# An antibody Fv against a clan AA aspartic protease from Actinomycetes

## The covered surface

The antibody covers a largely strand-built face of the target, where small and oily residues are ringed by acidic ones. The target belongs to a broad family of protein-cutting enzymes that also includes pepsin, and the sequence shown may be only one domain of it. All structures and binding outcomes on this page are computed, not measured. Residues are numbered sequentially along each chain as shown.

Target sequence: MIRVGFTRSIEDNYEAIVLLDVESGDTIEFQRSLAHDPQDVALGMETYAIVRDGAAVHYGGLVRFDVQGDVLALELDSEAAGVLELPNLVELALDGAAAEIIEQHLPRIVAPTR

Starting antibody, heavy and light chains: VH: QVQLQESGPGLVKPSETLSLTCTVSGGFSDNPNVQWGWIRQPPGKGLEWIGSIRYRRRTQYNPSLKSRVTISVDTSKNQFSLKMNSMTAADTAVYYCAREQLEFDDDDPGVLRIVIDYWGQGTLVTVSS VL: QSALTQPPSVSGAPGQRVAISCTGSSANIGIGDALHWYQQLPRTAPKLLIYGLKKRASGVPDRFSGSQSGTSASLVITGLQPEDEADYFCQSYKGRSKVIVFGTGTKVTVL

Here is the predicted structure of the unmutated complex.
């Protein structure tokens, strides 16, 4: 079962969706900066990051996501899946109001940079 | 009741490696919602987090110390350890081991927080020629 | 390490109210949720006092409370007692950088 949370920190200049597996303690996060300066753009940090267990980080790489009932499906490209040590298709059983939180915030966080 | 006890040398020479061990009694487990940490306090000063180790031995380190620090766990002995290389006088401090509880904030949707609910008694490490 | 700023000291007579602030790096930047407070009696290890902004740890008297206002959080001690003389630290977790951050610490003196 996956619990989902949303956080927004002006102080840290980011917002994130956090996925927590309550049985294993494993986490997957999608993080995005609230504001970008030119240096971030030059370093490729203008897009979202996927963070696994607080340690493995990949910028971009979510091909699509879908929420059907109580299931979140994530499709990762091969580079992201390799870095994060995840399969290309991740299916997560959601708990509580998780689907609503995901649908409210994740599209904005993982949106392509414009 | 969980108890934590630091052990190791109280005196370290400059440039040498500090090695400390924390022995956990009354609840050392592979609970995925608990992690084990090291925190230090220079005499008369504030607290500085050094790093933490989680279930399956994943670690997080203070970026200012990351290049010098290794934290490890030995579940067969109910212990976790700190190694810190290249010690200097600025590293003189009381070193604490701690249990850190991960919990989801029910009042603010989805904020993951880390609470230090048990501390060791602390051990003074002096770096001196 | 990023700063959570606390006043270096506060004082009060027995029975009085004192408040200890914990503020993020600037006045226009709020403190993240889930601030925790620790009490460190002289020559002892810190112990958990308040967690999740205002929840009291087991055995903590109800004269200790936490609150938040805008860009800062506060630990409030009402009915100040001589045994409350200690150092107090706030603590947060920076979710982006994955670091635990402590406040600068406040010494409470009972006059």
């Amino acid at each position: 079962m996956i619990r989902v949370g949303f956080t927004r920190s002006i102080e840290d200049n980011y917002e994130a969706i956090v996925l927590l597996d309550v049985e294993s303690g494993d986490t997957i996060e999608f993080q995005r900066s609230l504001a970008h300066d030119p240096q971030d753009v030059a370093l490729g940090m203008e897009t979202y990051a996927i963070v696994r267990d607080g340690a493995a980080v990949h910028y971009g790489g979510l091909v699509r996501f879908d929420v059907q009932g109580d299931v979140l499906a994530l499709e990762l490209d091969s580079e992201a899946a390799g870095v994060l040590e995840l399969p290309n298709l991740v299916e997560l059983a959601l708990d509580g109001a998780a689907a609503e939180i995901i649908e409210q915030h994740l599209p904005r966080i993982v949106a392509p940079t414009r | 009741q969980v108890q934590l006890q630091e052990s190791g040398p109280g005196l370290v020479k400059p440039s040498e490696t500090l090695s400390l061990t924390c022995t956990v009694s009354g609840g050392f487990s592979d609970n995925p919602n608990v992690q084990w940490g090291w925190i230090r306090q220079p005499p008369g000063k504030g607290l500085e987090w050094i790093g933490s180790i989680r279930y399956r031995r994943r670690t997080q380190y203070n970026p200012s110390l990351k290049s010098r620090v290794t934290i490890s766990v030995d579940t067969s002995k109910n212990q976790f350890s700190l190694k810190m290389n290249s010690m200097t006088a600025a590293d003189t401090a009381v070193y604490y081991c701690a249990r850190e509880q991960l919990e989801f904030d029910d009042d603010d949707p989805g904020v993951l927080r880390i609470v230090i609910d048990y501390w060791g008694q602390g051990t003074l490490v002096t770096v001196s020629s | 390490q990023s700063a959570l700023t606390q006043p270096p000291s506060v004082s009060g007579a027995p029975g009085q109210r004192v408040a200890i602030s914990c503020t993020g790096s600037s006045a226009n930047i709020g403190i993240g949720d889930a601030l925790h407070w620790y009490q460190q009696l002289p020559r002892t290890a810190p112990k958990l006092l308040i967690y999740g902004l205002k929840k009291r740890a087991s055995g903590v008297p109800d004269r200790f409370s936490g609150s938040q206002s805008g860009t800062s959080a506060s630990l409030v001690i009402t009915g100040l007692q001589p045994e409350d003389e200690a150092d107090y630290f706030c603590q947060s977790y920076k979710g982006r950088s994955k670091v635990i951050v402590f406040g600068t610490g406040t010494k409470v003196t009972v006059l």

In the starting model, heavy-chain Phe104 rests against the target's Arg3, Val4, Gly5 and Leu20. Basic side chains meet the acidic rim: heavy-chain Arg56 pairs with target Asp26, heavy-chain Arg58 with Asp53, light-chain Lys94 with Glu11 and light-chain Lys98 with Glu29. Light-chain Arg96 reaches the Asp12 to Tyr14 stretch. This antibody is the first current lead.

## Around Gly25 and the acidic rim

The first mutant carries heavy-chain p.Arg54Leu/p.Gly110Leu. In CDR-H2, Arg54 hydrogen-bonds to the backbone of target Gly25; in CDR-H3, Gly110 lightly contacts Val4, Gly5 and Phe6. The pair is predicted to render the binder less potent at binding the target, so the current lead stays. The model settles on no reliable pose, leaving no new contacts to read. Leucine cannot replace arginine's side-chain hydrogen bond, which may contribute.

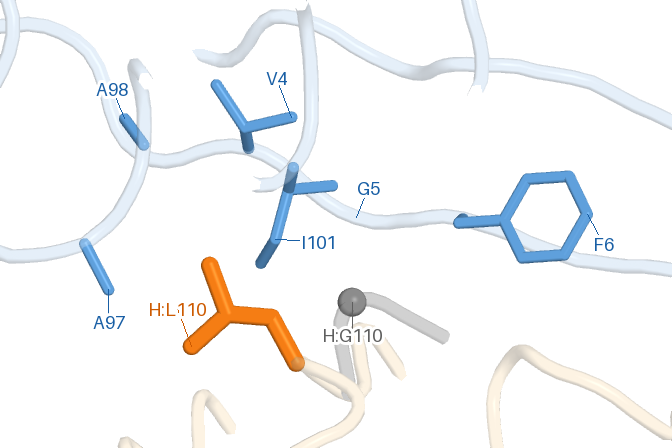
Close-up of heavy-chain p.Gly110Leu near target Val4, Gly5, Phe6 and Ile101, with the old side chain gray, the new one orange and the target blue. Each close-up shows one of several predicted models, with close polar atoms joined by dashes; the text goes by what most predictions agree on, which may be fewer bonds.

The next mutant joins heavy-chain p.Gln60Ser to light-chain p.Ile29Asn/p.Lys98Asn. Gln60 hydrogen-bonds to the backbone of target Gly54, Ile29 grazes Glu11, and Lys98 forms a salt bridge with Glu29. Carrying all three, the binder is predicted to bind far worse than the current lead, which is kept. Again the pose is unreliable. Asparagine has no charge to pair with Glu29, a likely part of the loss, though the mutations are not separated.

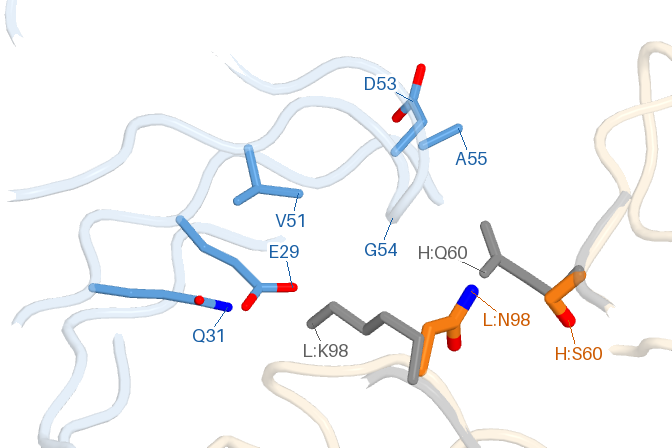
Light-chain p.Lys98Asn and heavy-chain p.Gln60Ser, laid onto the earlier design's pose, near target Glu29, Asp53 and Gly54.

Two heavy-chain mutations follow, p.Asn33Leu/p.Arg58Lys. Asn33, in CDR-H1, only brushes target Val22; Arg58, in CDR-H2, pairs with Asp53 but sits near another positive residue, heavy-chain Arg52. The double mutant looks, by prediction, like a better binder than the current lead and takes its place. Leu33 now rests on target Leu20, a plausible match of two oily side chains. Lys58 makes salt bridges with both Asp26 and Asp53, and light-chain Ser25 gains a hydrogen bond to Glu11.

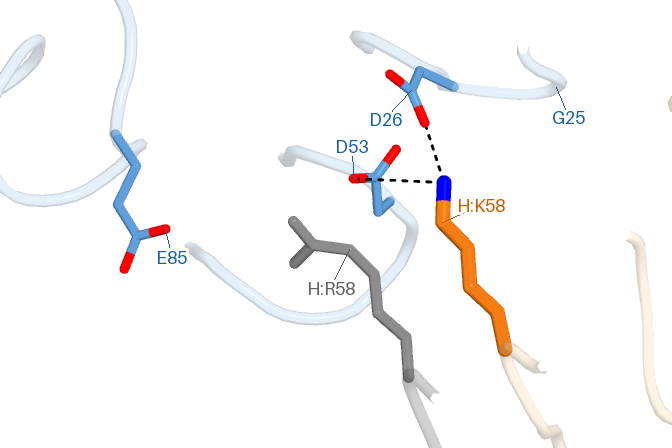
Close-up of heavy-chain p.Arg58Lys near target Gly25, Asp26 and Asp53.

## CDR-H3 and its neighbors

Heavy-chain p.Asp106Tyr comes with light-chain p.Lys98Arg. Asp106 makes slight contact with target Arg3, while Lys98 holds its salt bridge with Glu29. Binding-wise, the mutant is predicted to be impaired, and the current lead remains. Arg98 keeps the salt bridge, adds a hydrogen bond to Thr27 and lies against Gly54, so its own contacts do not explain the result. Tyr106 finds no lasting contact; losing a negative charge near Arg3 may matter.

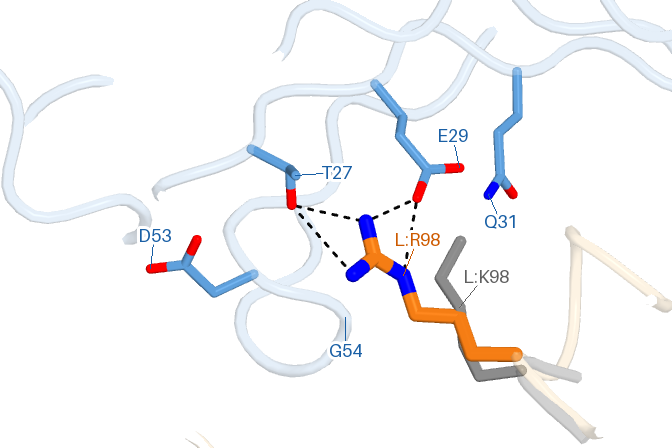
Close-up of light-chain p.Lys98Arg near target Thr27, Glu29 and Gly54.

Heavy-chain p.Leu33Asn, which restores the starting residue, is paired with light-chain p.Asp33Asn. Leu33 rests on target Leu20, and light-chain Asp33, in CDR-L1, lightly meets Ser9 and Glu11. The pair is predicted to render the binder less potent at binding the target; neither mutation is carried forward. Heavy-chain Asn33 only skims Leu20 and Val22, and light-chain Asn33 only Thr7. A polar side chain probably suits oily Leu20 less well, but the light-chain mutation may share the blame.

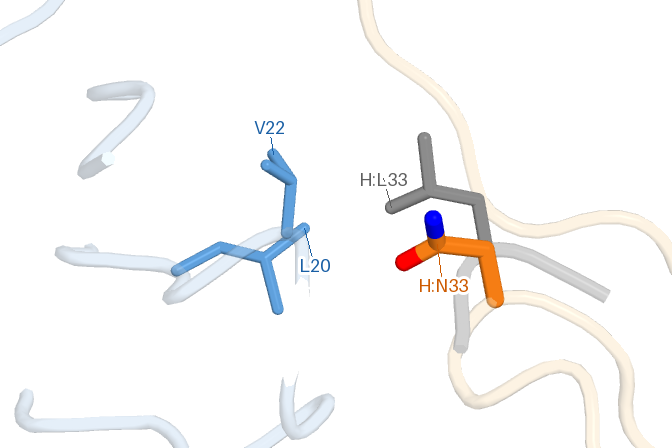
Close-up of heavy-chain p.Leu33Asn near target Leu20 and Val22.

Next is heavy-chain p.Asp106Thr/p.Leu112Phe, both in CDR-H3. Asp106 is only marginally in contact with target Arg3, and Leu112 has no steady partner. Carrying the pair, the binder is predicted to bind about like the current lead, which is retained. Phe112 lies on Gly5 and shares a backbone hydrogen bond with Phe6, while Thr106 holds nothing. Heavy-chain Tyr55 gains a bond to the backbone of Glu23, but light-chain Arg96 loses its backbone bond to Tyr14. Gains and losses may roughly cancel.

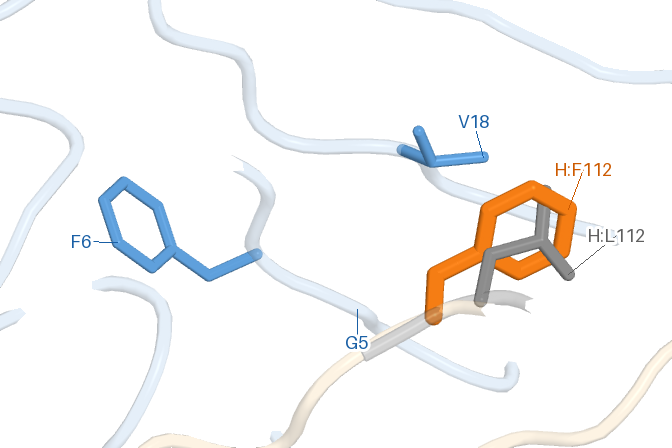
Close-up of heavy-chain p.Leu112Phe near target Gly5, Phe6 and Val18.

Heavy-chain p.Lys58Asp is then combined with light-chain p.Gly32Leu. Lys58 pairs with target Asp26 and Asp53; Gly32, in CDR-L1, grazes Arg8. The mutant looks like neither a clearly better nor a clearly worse binder in the prediction, and the current lead stays. Asp58 now sits near Asp53, where like charges should repel, and Leu32 has no steady contact. Elsewhere, heavy-chain Asp106 forms a salt bridge with Arg3, which may offset some of the cost.

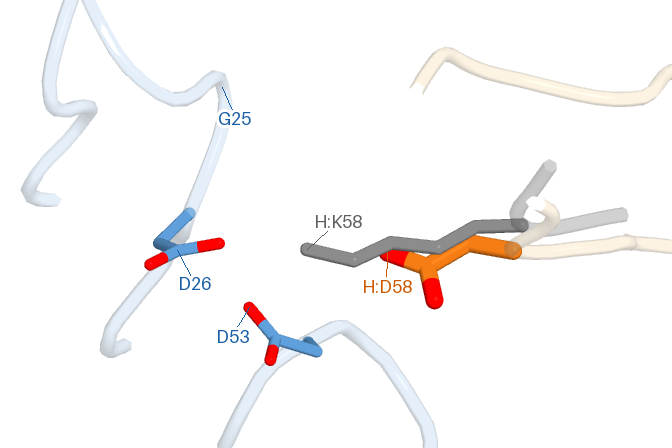
Close-up of heavy-chain p.Lys58Asp near target Gly25, Asp26 and Asp53.

## Pro32 and the light-chain rim

Heavy-chain p.Pro32Ile/p.Gly110Met changes CDR-H1 and CDR-H3 together. Pro32 sits against target Glu23, and Gly110 shares a backbone hydrogen bond with Phe6. Binding-wise, the mutant is predicted to be severely impaired, so the current lead stands. Ile32 does reach Val22 and Gly25, but Met110 has only loose contact with Phe6 and Thr7. Leu33 also leaves Leu20, and Lys58 loses Asp53. Methionine's bulk in place of glycine may disturb the fit, though Ile32 could contribute.

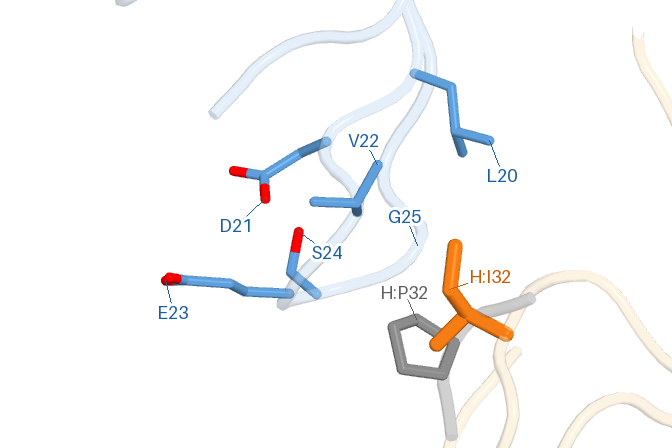
Close-up of heavy-chain p.Pro32Ile near target Val22, Glu23 and Gly25.

Heavy-chain p.Pro32Val arrives with light-chain p.Gly95Arg. Pro32 again starts against target Glu23, and Gly95, in CDR-L3, lightly meets Tyr14, Glu29 and Gln31. The pair is predicted to render the binder far less potent at binding the target, and is not adopted. Yet Val32 touches Glu23, Ser24 and Gly25, while Arg95 lies along Val18 and Glu29 and makes a backbone hydrogen bond to Tyr14. These local gains do not explain the drop; lost contacts from heavy-chain Lys58 to Asp26 and Phe104 to Gly5 may be part of it.

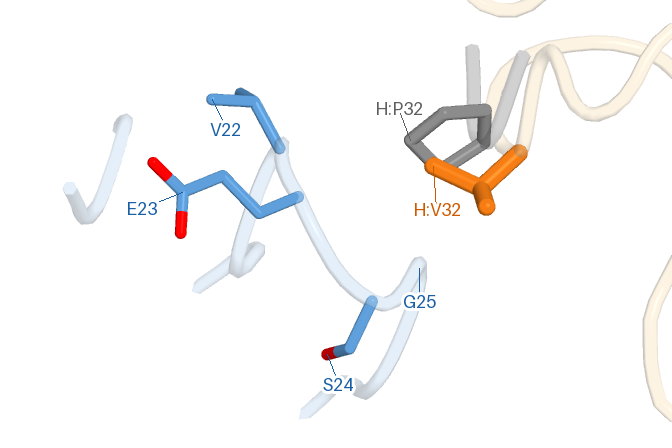
Close-up of heavy-chain p.Pro32Val near target Val22, Glu23, Ser24 and Gly25.

Heavy-chain p.Gln60His is joined to light-chain p.Ser26Ala. Gln60 has light contact with target Asp53 and Gly54, and Ser26 rests on Glu11. Carrying both, the binder is predicted to bind worse than the current lead, which continues unchanged. His60 has no steady contact, and Ala26 only skims Glu11. Alanine's lack of a polar group beside this acid may count against it, but His60 is not ruled out.

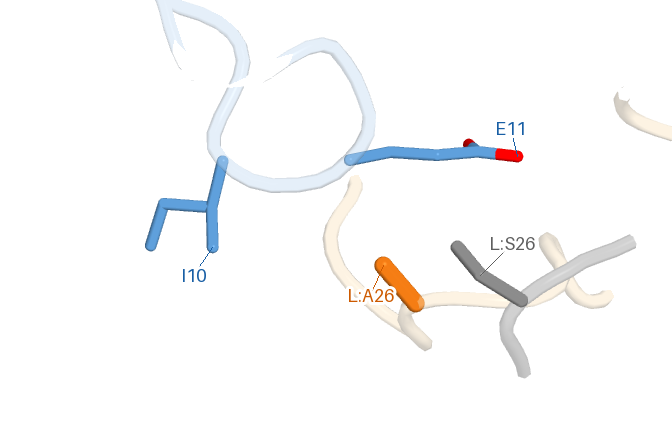
Close-up of light-chain p.Ser26Ala near target Ile10 and Glu11.

Two neighboring light-chain mutations come next, p.Lys94Glu/p.Gly95Pro. Lys94 forms a salt bridge with target Glu11, and Gly95 loosely meets Tyr14, Glu29 and Gln31. The mutant looks, by prediction, like a far worse binder than the current lead, which is kept. No dependable pose emerges. Glu94 would bring a negative charge toward Glu11, a likely source of repulsion, although Pro95 may also do harm.

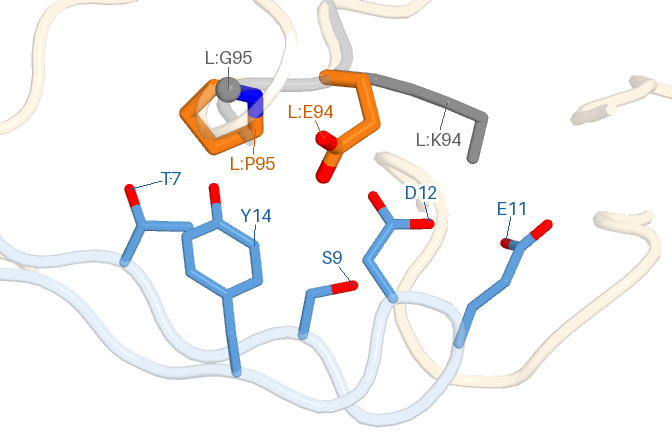
Light-chain p.Lys94Glu and p.Gly95Pro, laid onto the earlier design's pose, near target Glu11, Asp12 and Tyr14.

## CDR-L1 and the Phe6 to Ile10 stretch

This mutant combines heavy-chain p.Pro109Gly with light-chain p.Ile31Ser/p.Gly32Thr. Pro109 rests on target Phe6, while Ile31 and Gly32 merely graze Arg8. Binding-wise, the triple mutant is predicted to be improved and becomes the current lead. Ser31 hydrogen-bonds to the backbone of Ile10. Thr32 lies on Phe6 and bonds to the backbone of Arg8 through both its side chain and its own backbone. Heavy-chain Asp106 also gains a salt bridge with Arg3, though Leu33 leaves Leu20. The new polar side chains probably help, but Gly109 cannot be discounted.

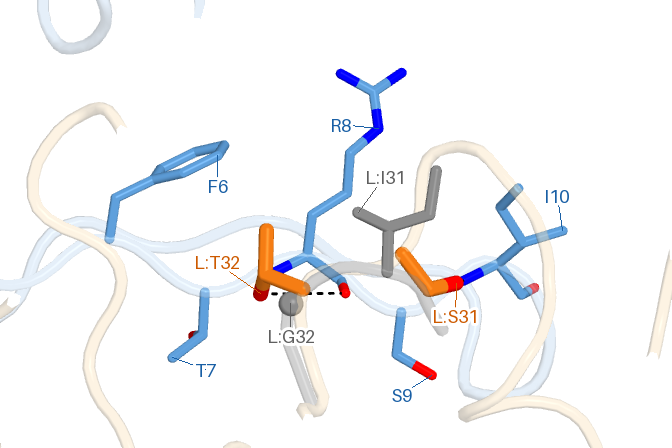
Close-up of light-chain p.Gly32Thr and p.Ile31Ser near target Phe6, Arg8 and Ile10.

Light-chain p.Thr32Leu/p.Lys98Gly alters two of these contacts. Thr32 holds Phe6 and Arg8 of the target, and Lys98 pairs with Glu29. The pair is predicted to render the binder far less potent at binding the target, and the current lead holds. Neither Leu32 nor Gly98 keeps a steady contact, and Ser31 loses its bond to Ile10. Leucine cannot make threonine's side-chain hydrogen bond, and glycine carries no charge for Glu29; both losses may contribute.

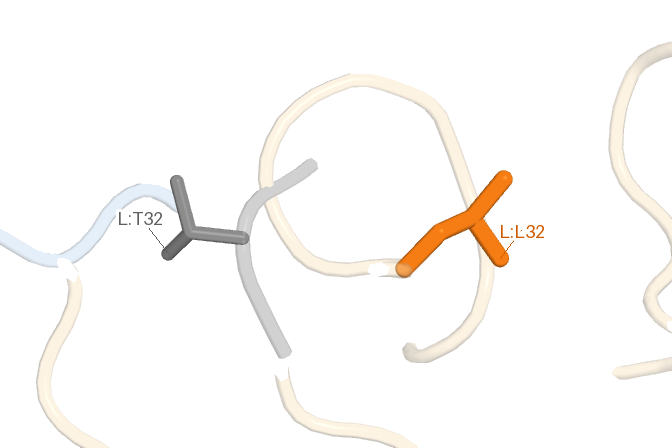
Close-up of light-chain p.Thr32Leu, with the old binder laid onto the new pose and no target residue close enough to be drawn.

Heavy-chain p.Gly109Asn is tested with light-chain p.Arg96Thr. Gly109 is loosely placed near target Phe6, Ile101, Gln104 and His105. Arg96 hydrogen-bonds to the backbone of Asp12, makes a backbone bond to Tyr14 and lies against that ring. Carrying both, the binder is predicted to bind worse than the current lead, so neither is retained. Asn109 has the same loose contacts as glycine. Thr96 still bonds to Asp12 and touches Tyr14, but is smaller and uncharged, which may weaken its hold beside an acid.

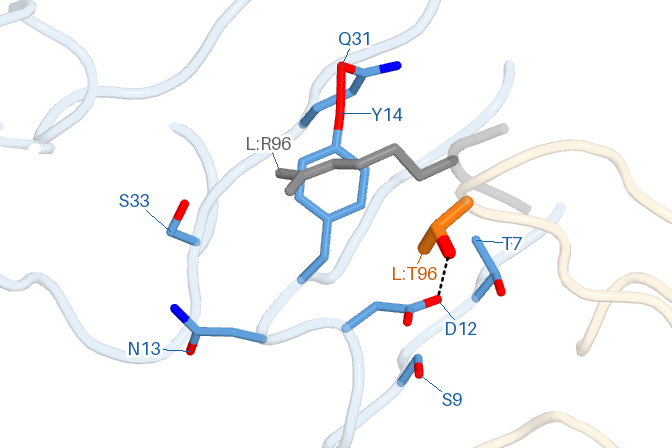
Close-up of light-chain p.Arg96Thr near target Asp12, Asn13, Tyr14 and Ser33.

Heavy-chain p.Lys58Tyr accompanies light-chain p.Ser31Asp. Lys58 bonds to the backbone of target Gly25 and pairs with Asp26 and Asp53; Ser31 bonds to the backbone of Ile10. The mutant looks, by prediction, like a better binder than the current lead and replaces it. Tyr58 lies against Gly25 and Asp53 and hydrogen-bonds to Asp26. Asp31 keeps the Ile10 bond and adds contact with Ser9. Tyrosine offers both a broad ring and a polar group, a plausible advantage, but the two mutations are not separated.

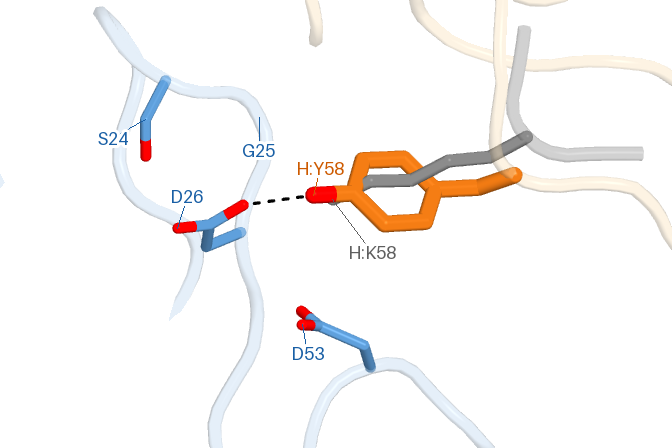
Close-up of heavy-chain p.Lys58Tyr near target Gly25, Asp26 and Asp53.

## The assembled interface

The last mutant is the overall best, predicted to bind far better than the starting antibody. It carries heavy-chain p.Asn33Leu/p.Arg58Tyr/p.Pro109Gly and light-chain p.Ile31Asp/p.Gly32Thr.

Best design, heavy and light chains: VH: QVQLQESGPGLVKPSETLSLTCTVSGGFSDNPLVQWGWIRQPPGKGLEWIGSIRYRRYTQYNPSLKSRVTISVDTSKNQFSLKMNSMTAADTAVYYCAREQLEFDDDDGGVLRIVIDYWGQGTLVTVSS VL: QSALTQPPSVSGAPGQRVAISCTGSSANIGDTDALHWYQQLPRTAPKLLIYGLKKRASGVPDRFSGSQSGTSASLVITGLQPEDEADYFCQSYKGRSKVIVFGTGTKVTVL

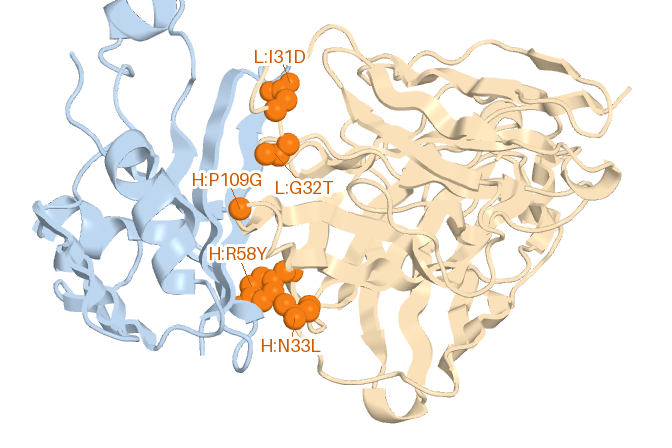
The whole complex, with the target pale blue, the binder pale orange and the side chains that differ from the start shown as orange spheres.

## What this target wants from a binder

The predictions favor an oily heavy-chain center: Phe104 over target Arg3 to Gly5 and Leu20, with Leu33 also on Leu20. Leucine at 33 is in a winning pair, and its reversal is in a losing one. Beside them, Arg54 is worth keeping for Gly25. Position 58 favors tyrosine, though aspartate's near-neutral result shows that a positive charge there is not essential.

On the light chain, the predictions favor basic residues facing acids: Lys94 for Glu11, Arg96 near Asp12 and Lys98 for Glu29. Even arginine at 98 loses in company, so a salt bridge alone is no guarantee. In CDR-L1, small polar or acidic residues at 31 and threonine at 32 suit the backbone of Ile10 and Arg8.

The predictions advise against bulk at heavy-chain Gly110, replacements at heavy-chain Pro32 or light-chain Gly95, and an acid at light-chain 94. Every mutant here combines mutations, so these are leanings, not isolated effects.